Side-chain requirements for a minibinder against a Hikeshi-like protein

A hydrophobic surface bordered by charges poses a double problem for a binder, which must cover the nonpolar groups without stranding charged ones away from water. The site studied here, on a Hikeshi-like domain-containing protein from Pentapetalae, was of this kind, with aliphatic and aromatic side chains presented on helices among acidic and basic neighbours.

The target sequence was: MFGVVFPNRSFPMDISSFAQIDTTHWILDMNTFVEVCIFLLNGLSLPPEKALAVYIQSPGSPFLYCGAVAFGRPSAVLQLPWPDPGGQMQLTADAAPISAKIGVSVEDLASLPSLDVAAEKRIERLALKVGENLFNFMQSFCGVDGSKLVVPIDILDRWFKKFQERSKRDPEYLKGFAL

The starting minibinder, of 69 residues, was: SSFSRRRILLIVILGFFEALEDGDYSRETMIRRAVEYMRAASRSGLSDEEIIERAERRIEELLERRRRR

Predicted complex (target, then binder):
Amino acid sequence: MFGVVFPNRSFPMDISSFAQIDTTHWILDMNTFVEVCIFLLNGLSLPPEKALAVYIQSPGSPFLYCGAVAFGRPSAVLQLPWPDPGGQMQLTADAAPISAKIGVSVEDLASLPSLDVAAEKRIERLALKVGENLFNFMQSFCGVDGSKLVVPIDILDRWFKKFQERSKRDPEYLKGFAL
Amino acid sequence: SSFSRRRILLIVILGFFEALEDGDYSRETMIRRAVEYMRAASRSGLSDEEIIERAERRIEELLERRRRR
Repeated sequence: MFGVVFPNRSFPMDISSFAQIDTTHWILDMNTFVEVCIFLLNGLSLPPEKALAVYIQSPGSPFLYCGAVAFGRPSAVLQLPWPDPGGQMQLTADAAPISAKIGVSVEDLASLPSLDVAAEKRIERLALKVGENLFNFMQSFCGVDGSKLVVPIDILDRWFKKFQERSKRDPEYLKGFAL
Repeated sequence: SSFSRRRILLIVILGFFEALEDGDYSRETMIRRAVEYMRAASRSGLSDEEIIERAERRIEELLERRRRR
């Protein structure tokens, strides 16, 4: 049904490497790798309305949702947001060095909030950075009239043109929005 | 890569401009719009180049509408 590889850390694995909990759930004990590549082996084993959802679990914590693959997006590299590597998990490392888990489950595609949680969190942070840049630009050209911001009619044209020109000419410009 | 970063930023900009075109200036709505467009792009199967082209074209359309007002 599916395969997994931890980029630069493992050979590819298939469903047989997982412990099957029931007809729709699989678990693998793992090291706390920062990413996983998950892929469907073919389009016939998973109905179009279903997805393979990926979760991680640190010892003593609930499973955290990471993202999913489905017929419309049959493969992905998902970032795995493990808690602090030197945190609570290390308190028992002598007893259980590979106690972390990755889980895969079949779920309704429509019920999932996102196909890539880490990417959505990055988008939220980038949106805040872009918003700050845009509003600072607007404030530099306008006054305030009561509770309203008064800007030139072409303010968005000016900002977008500046963005396009700088992104072409300065490779470091786009890095200023990275988090 | 810079190409991947540009794709993401254009999607965020598109979400902001769509929210402003609708007359909604709240940060929460602008962020929600950007996330919605990223979800759609992630589920689309389109290449990064196609996503960039569509985002730029849509942004220019929104800017043109605002100029006509």

All structures and binding effects described here were predicted by a model, and experiments might show otherwise.

Initially, binder helix 1 lay against the target's nonpolar residues, helix 2 met the stretch from Glu120 to Leu128, and helix 3 covered Leu156, Asp157 and Phe160. Each subsequent design made one change to the parent, meaning the best design up to that point, and was compared with it.

The L63V change in helix 3 gave a predicted loss of affinity. Leu63 had rested against target Leu156, Asp157 and Phe160, whereas the valine design could not be placed reliably. Valine is shorter and less favourable in a helix, so it may have covered this patch poorly. Leucine was retained.

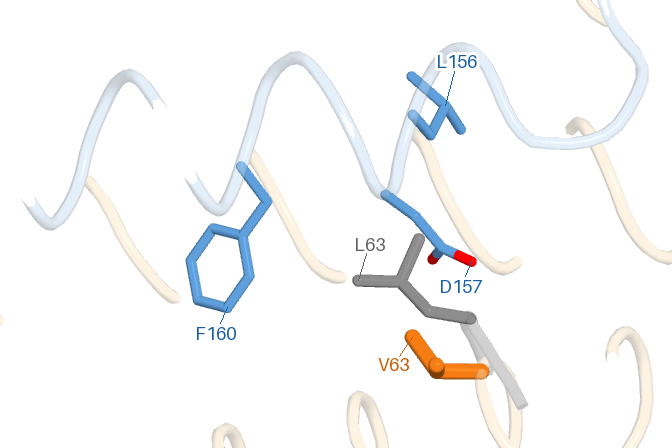
L63V beside target Leu156, Asp157 and Phe160, with the old side chain in gray, the new in orange and target residues in blue. The close-ups each come from a single predicted structure, whose polar contacts are dashed; the text follows the consensus of the predictions, so the two can differ.

With I31W in helix 2, the binder was predicted to bind more weakly. Ile31 had contacted target Glu124 and Leu128. No dependable arrangement emerged for the tryptophan design, leaving it a conjecture that the indole was too bulky for this space. The parent stood.

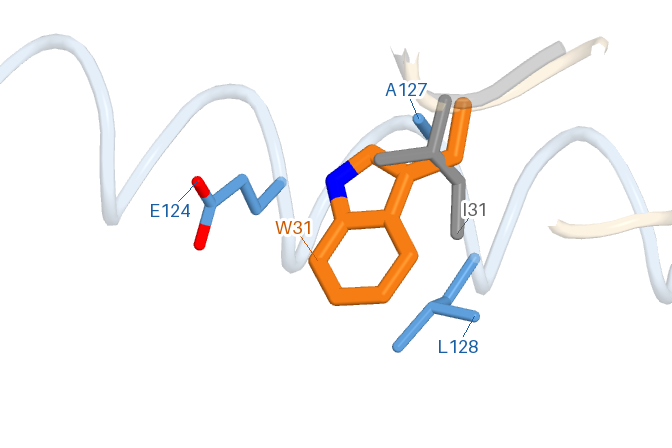
I31W with target Glu124, Ala127 and Leu128.

Predicted affinity fell with L10Q in helix 1. Leu10 had lain against the rings of target Phe160 and Phe163, where a polar amide would probably be costly to bury. The new complex was too uncertain to confirm this, and the change was dropped.

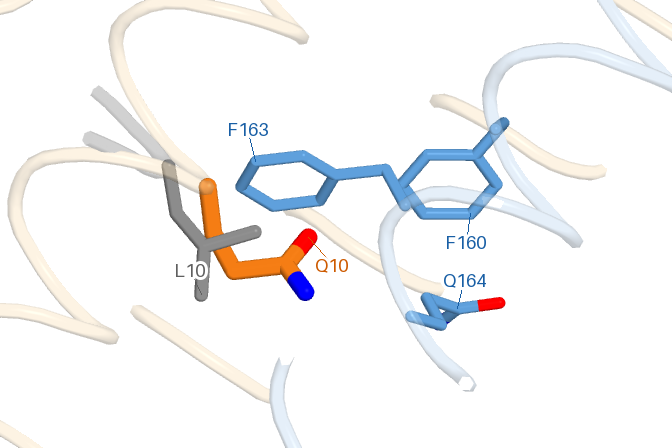
L10Q near target Phe160, Phe163 and Gln164.

R43K, in helix 2, left predicted affinity about the same. Arg43 had only grazed target Leu109, Leu112, Ser114 and Leu115, while lysine hydrogen-bonded to the Leu112 backbone and leaned on Leu115. Elsewhere, binder Arg67 lost its packing against target Asp157, perhaps offsetting any benefit. Arginine stayed.

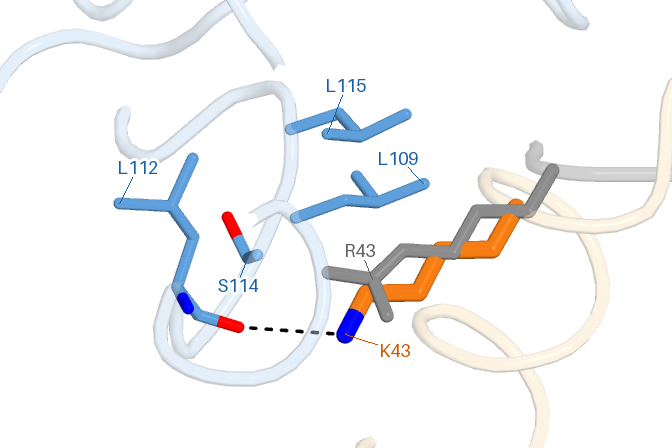
R43K alongside target Leu109, Leu112, Ser114 and Leu115.

Near the start of helix 1, R5L produced a predicted gain. Arg5 had contacted target Leu174 and Lys175; leucine kept Leu174 and reached Leu126, although binder Arg67 again ceased to pack against target Asp157. A nonpolar side chain plausibly suited the space between these leucines, and removing a positive charge near Lys175 may also have helped. This design became the parent.

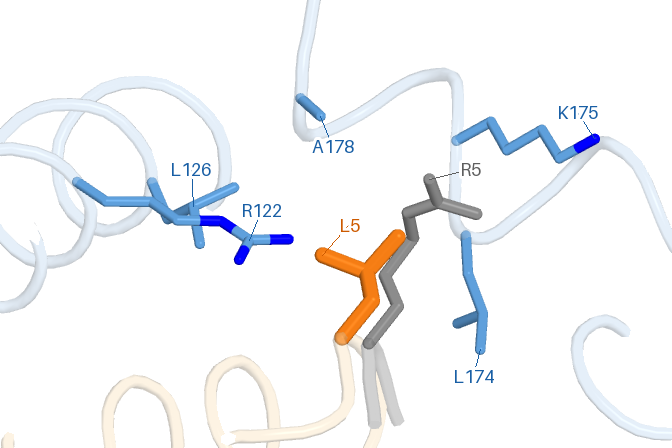
R5L among target Arg122, Leu126, Leu174, Lys175 and Ala178.

R27Y was expected to reduce affinity sharply. Arg27, in helix 2, had made only marginal contact with target Leu128, and the tyrosine design had no trustworthy placement. So slight an original contact did not explain so large an effect. The change was discarded.

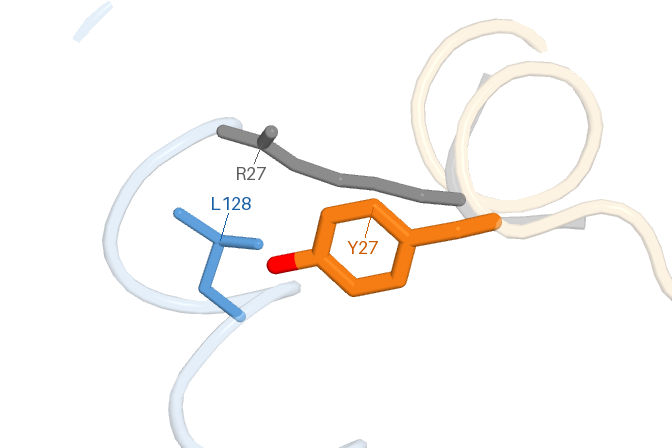
R27Y laid onto the parent's pose, with target Leu128.

At the same position, R27G made little difference to predicted affinity. Glycine had no persistent contact with the target, so the arginine's brush with Leu128 appeared dispensable. By inference, the tyrosine penalty arose from adding the ring and not from removing arginine. The parent was kept.

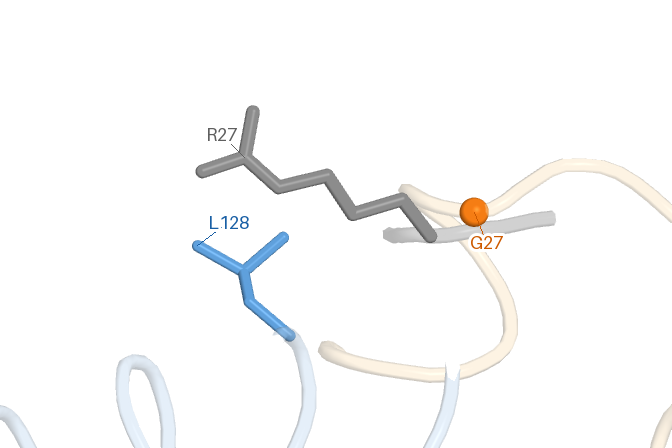
R27G next to target Leu128.

Predicted affinity rose greatly with I8E in helix 1. In the parent, Ile8 touched target Leu126. Glutamate preserved that contact, extended it to Arg122 and Ile123, and formed a salt bridge with Arg122. Its methylenes could thus cover the nonpolar edge while its carboxylate met a complementary charge, a likely source of the improvement. Binder Met38 also gained contact with target Glu120, and binder Arg43 a hydrogen bond to the backbone of target Leu109. I8E was carried forward with R5L.

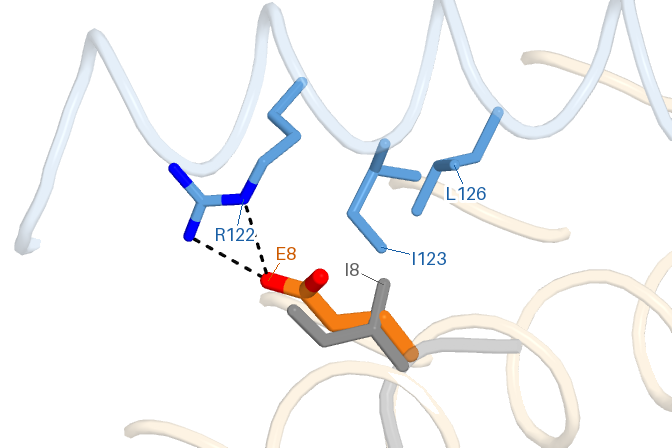
I8E with target Arg122, Ile123 and Leu126.

The design carrying M38E in helix 2 was predicted to bind more tightly. Met38 had contacted target Glu120 and Ile123; glutamate kept only Ile123, while binder Arg39 regained packing against Glu120 and binder Arg6 lost contact with target Leu174. An acid so near Glu120 was not an obvious match, but it may have helped to position neighbouring arginines on the binder. The parent now carried R5L/I8E/M38E.

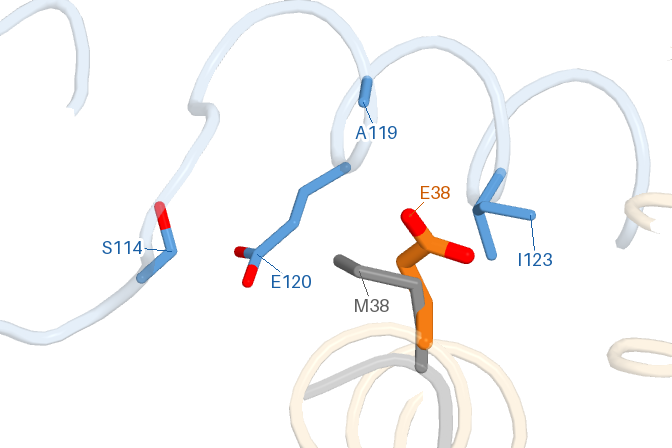
M38E near target Ser114, Ala119, Glu120 and Ile123.

A34E, also in helix 2, brought a large predicted loss. Ala34 had scarcely reached target Ile123, and glutamate found no stable partner. The binder shifted, with its Leu5 leaving target Leu126 and Lys175 and its Arg6 losing a hydrogen bond to target Gln164. The original arrangement apparently could not accommodate a larger, charged group here, and alanine was retained.

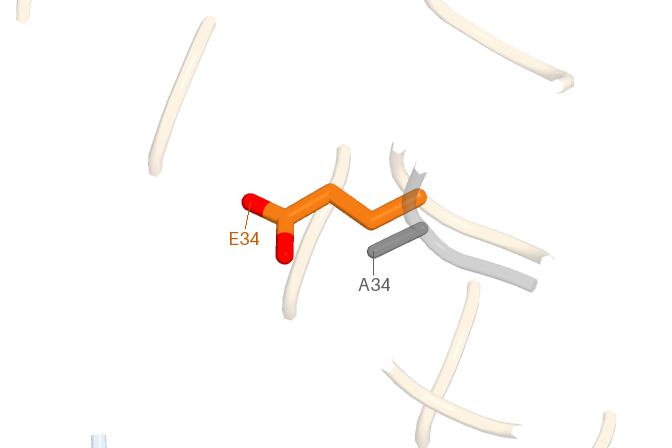
A34E, with the parent binder laid onto the new pose.

Predicted affinity was essentially unchanged by R6I in helix 1. Arginine's hydrogen bonds to target Gln164 and Ser167 gave way to isoleucine packing against Phe163 and Leu174. Binder Leu5 also lost contact with target Lys175, and binder Glu56 its hydrogen bond to Gln164. Polar and nonpolar interactions seemed to trade about evenly, and the change was not adopted.

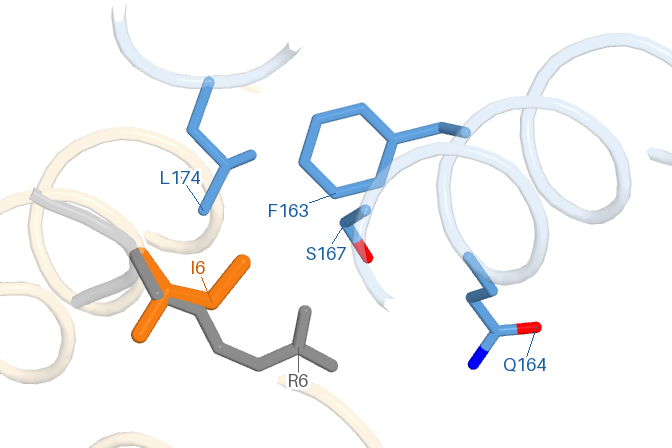
R6I among target Phe163, Gln164, Ser167 and Leu174.

In helix 3, E60M yielded neither a clear predicted gain nor a loss. Methionine settled against target Phe160, which Glu60 had only skimmed, but binder Arg6 and Glu56 both lost their hydrogen bonds to target Gln164. These effects may have cancelled, and Glu60 remained.

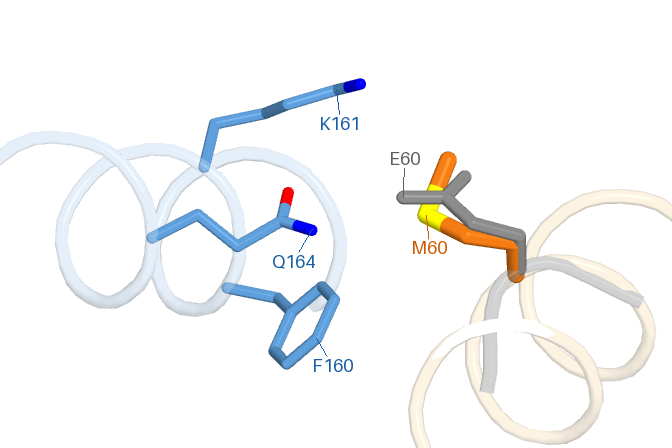
E60M beside target Phe160, Lys161 and Gln164.

The A34F design was predicted to bind much more weakly. Unlike alanine, the ring packed against target Ile123 and Ala127, and binder Leu5 and Leu10 gained contacts with target Ala178 and Phe163, respectively. However, Leu5 lost target Lys175, and binder Arg6 its bond to target Gln164. Since both glutamate and phenylalanine fared badly, size was probably the constraint at position 34, whatever contacts were added. Alanine was again kept.

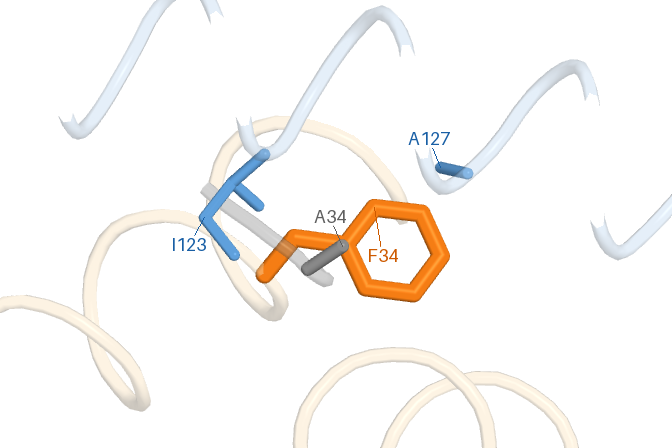
A34F with target Ile123 and Ala127.

With F16H in helix 1, predicted affinity held roughly level. Phe16 had covered target Ala127, Val130 and Gly131. Histidine still lay against Val130 and hydrogen-bonded to the backbones of Ala127 and Gly131, while binder Met30 gained contact with target Leu128. The polar ring may have made up in hydrogen bonding what it gave up in hydrophobic surface. The parent was not replaced.

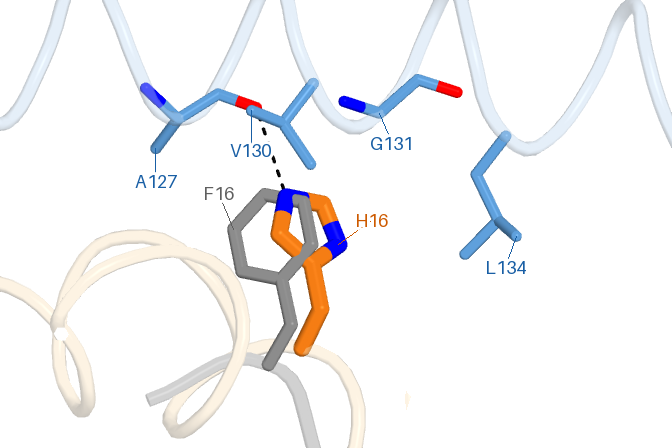
F16H alongside target Ala127, Val130, Gly131 and Leu134.

E38R was expected to reduce affinity. Like glutamate and methionine before it, arginine contacted target Ile123, so that contact could not explain the differences among them. Farther away, binder Arg6 exchanged its hydrogen bonds to target Gln164 and Ser167 for packing against Leu174, binder Leu5 traded target Lys175 for Ala178, and binder Ile31 gained target Ala127. Another positive charge beside binder Arg39 may have unsettled the interface. Glu38 was retained.

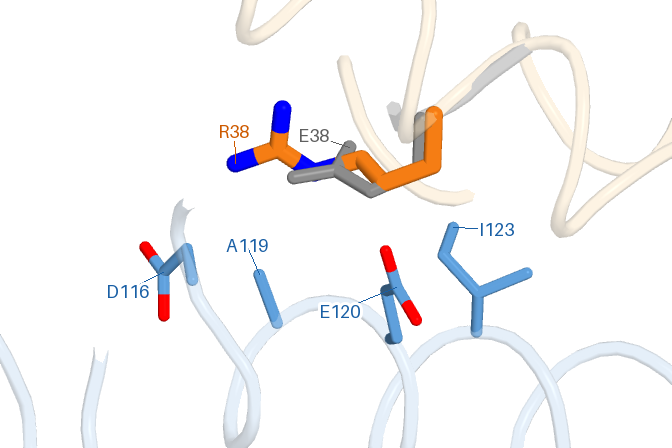
E38R near target Asp116, Ala119, Glu120 and Ile123.

The E56D change in helix 3 had no appreciable effect on predicted affinity. Aspartate preserved glutamate's hydrogen bond to target Gln164, although binder Arg6 lost its own bond to that residue. Either length of acid seemed adequate, and the parent stood.

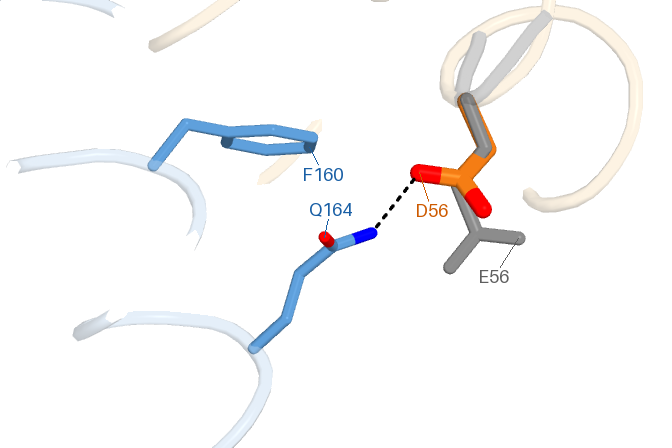
E56D with target Phe160 and Gln164.

The best design overall therefore carried R5L/I8E/M38E. Its interface was modelled with confidence, and it was predicted to bind far more tightly than the starting minibinder.

Its sequence was: SSFSLRRELLIVILGFFEALEDGDYSRETMIRRAVEYERAASRSGLSDEEIIERAERRIEELLERRRRR

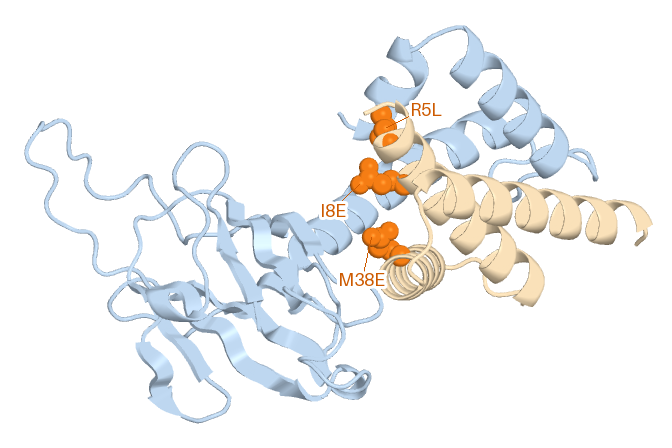
The final complex, with the target in pale blue, the binder in pale orange and the side chains changed by R5L/I8E/M38E as orange spheres.

Taken together, the predictions favoured a nonpolar core with matched charges at its rim. Binder Leu9, Leu10, Val12, Ile13, Phe16, Phe17 and Leu20 carried the central contacts, over a target surface that included Ile123, Val130, Leu156, Trp159, Phe160 and Phe163, although most of these binder positions were never varied. Binder Ile31 and Leu63 flanked the core and were preferred to tryptophan and valine, respectively, while binder Arg39 and Arg67 paired with target Glu120 and Asp157.

The predicted gains came at the margins, from leucine at binder position 5 between target Leu126 and Leu174, glutamate at position 8 facing target Arg122, and glutamate in preference to methionine or arginine at position 38. Binder positions 6, 16, 43, 56 and 60 tolerated the alternatives tried, without evident benefit. The predictions disfavoured a polar amide at position 10 and, most strongly, tyrosine at position 27 or a large side chain in place of Ala34, even one that made more contact with the target.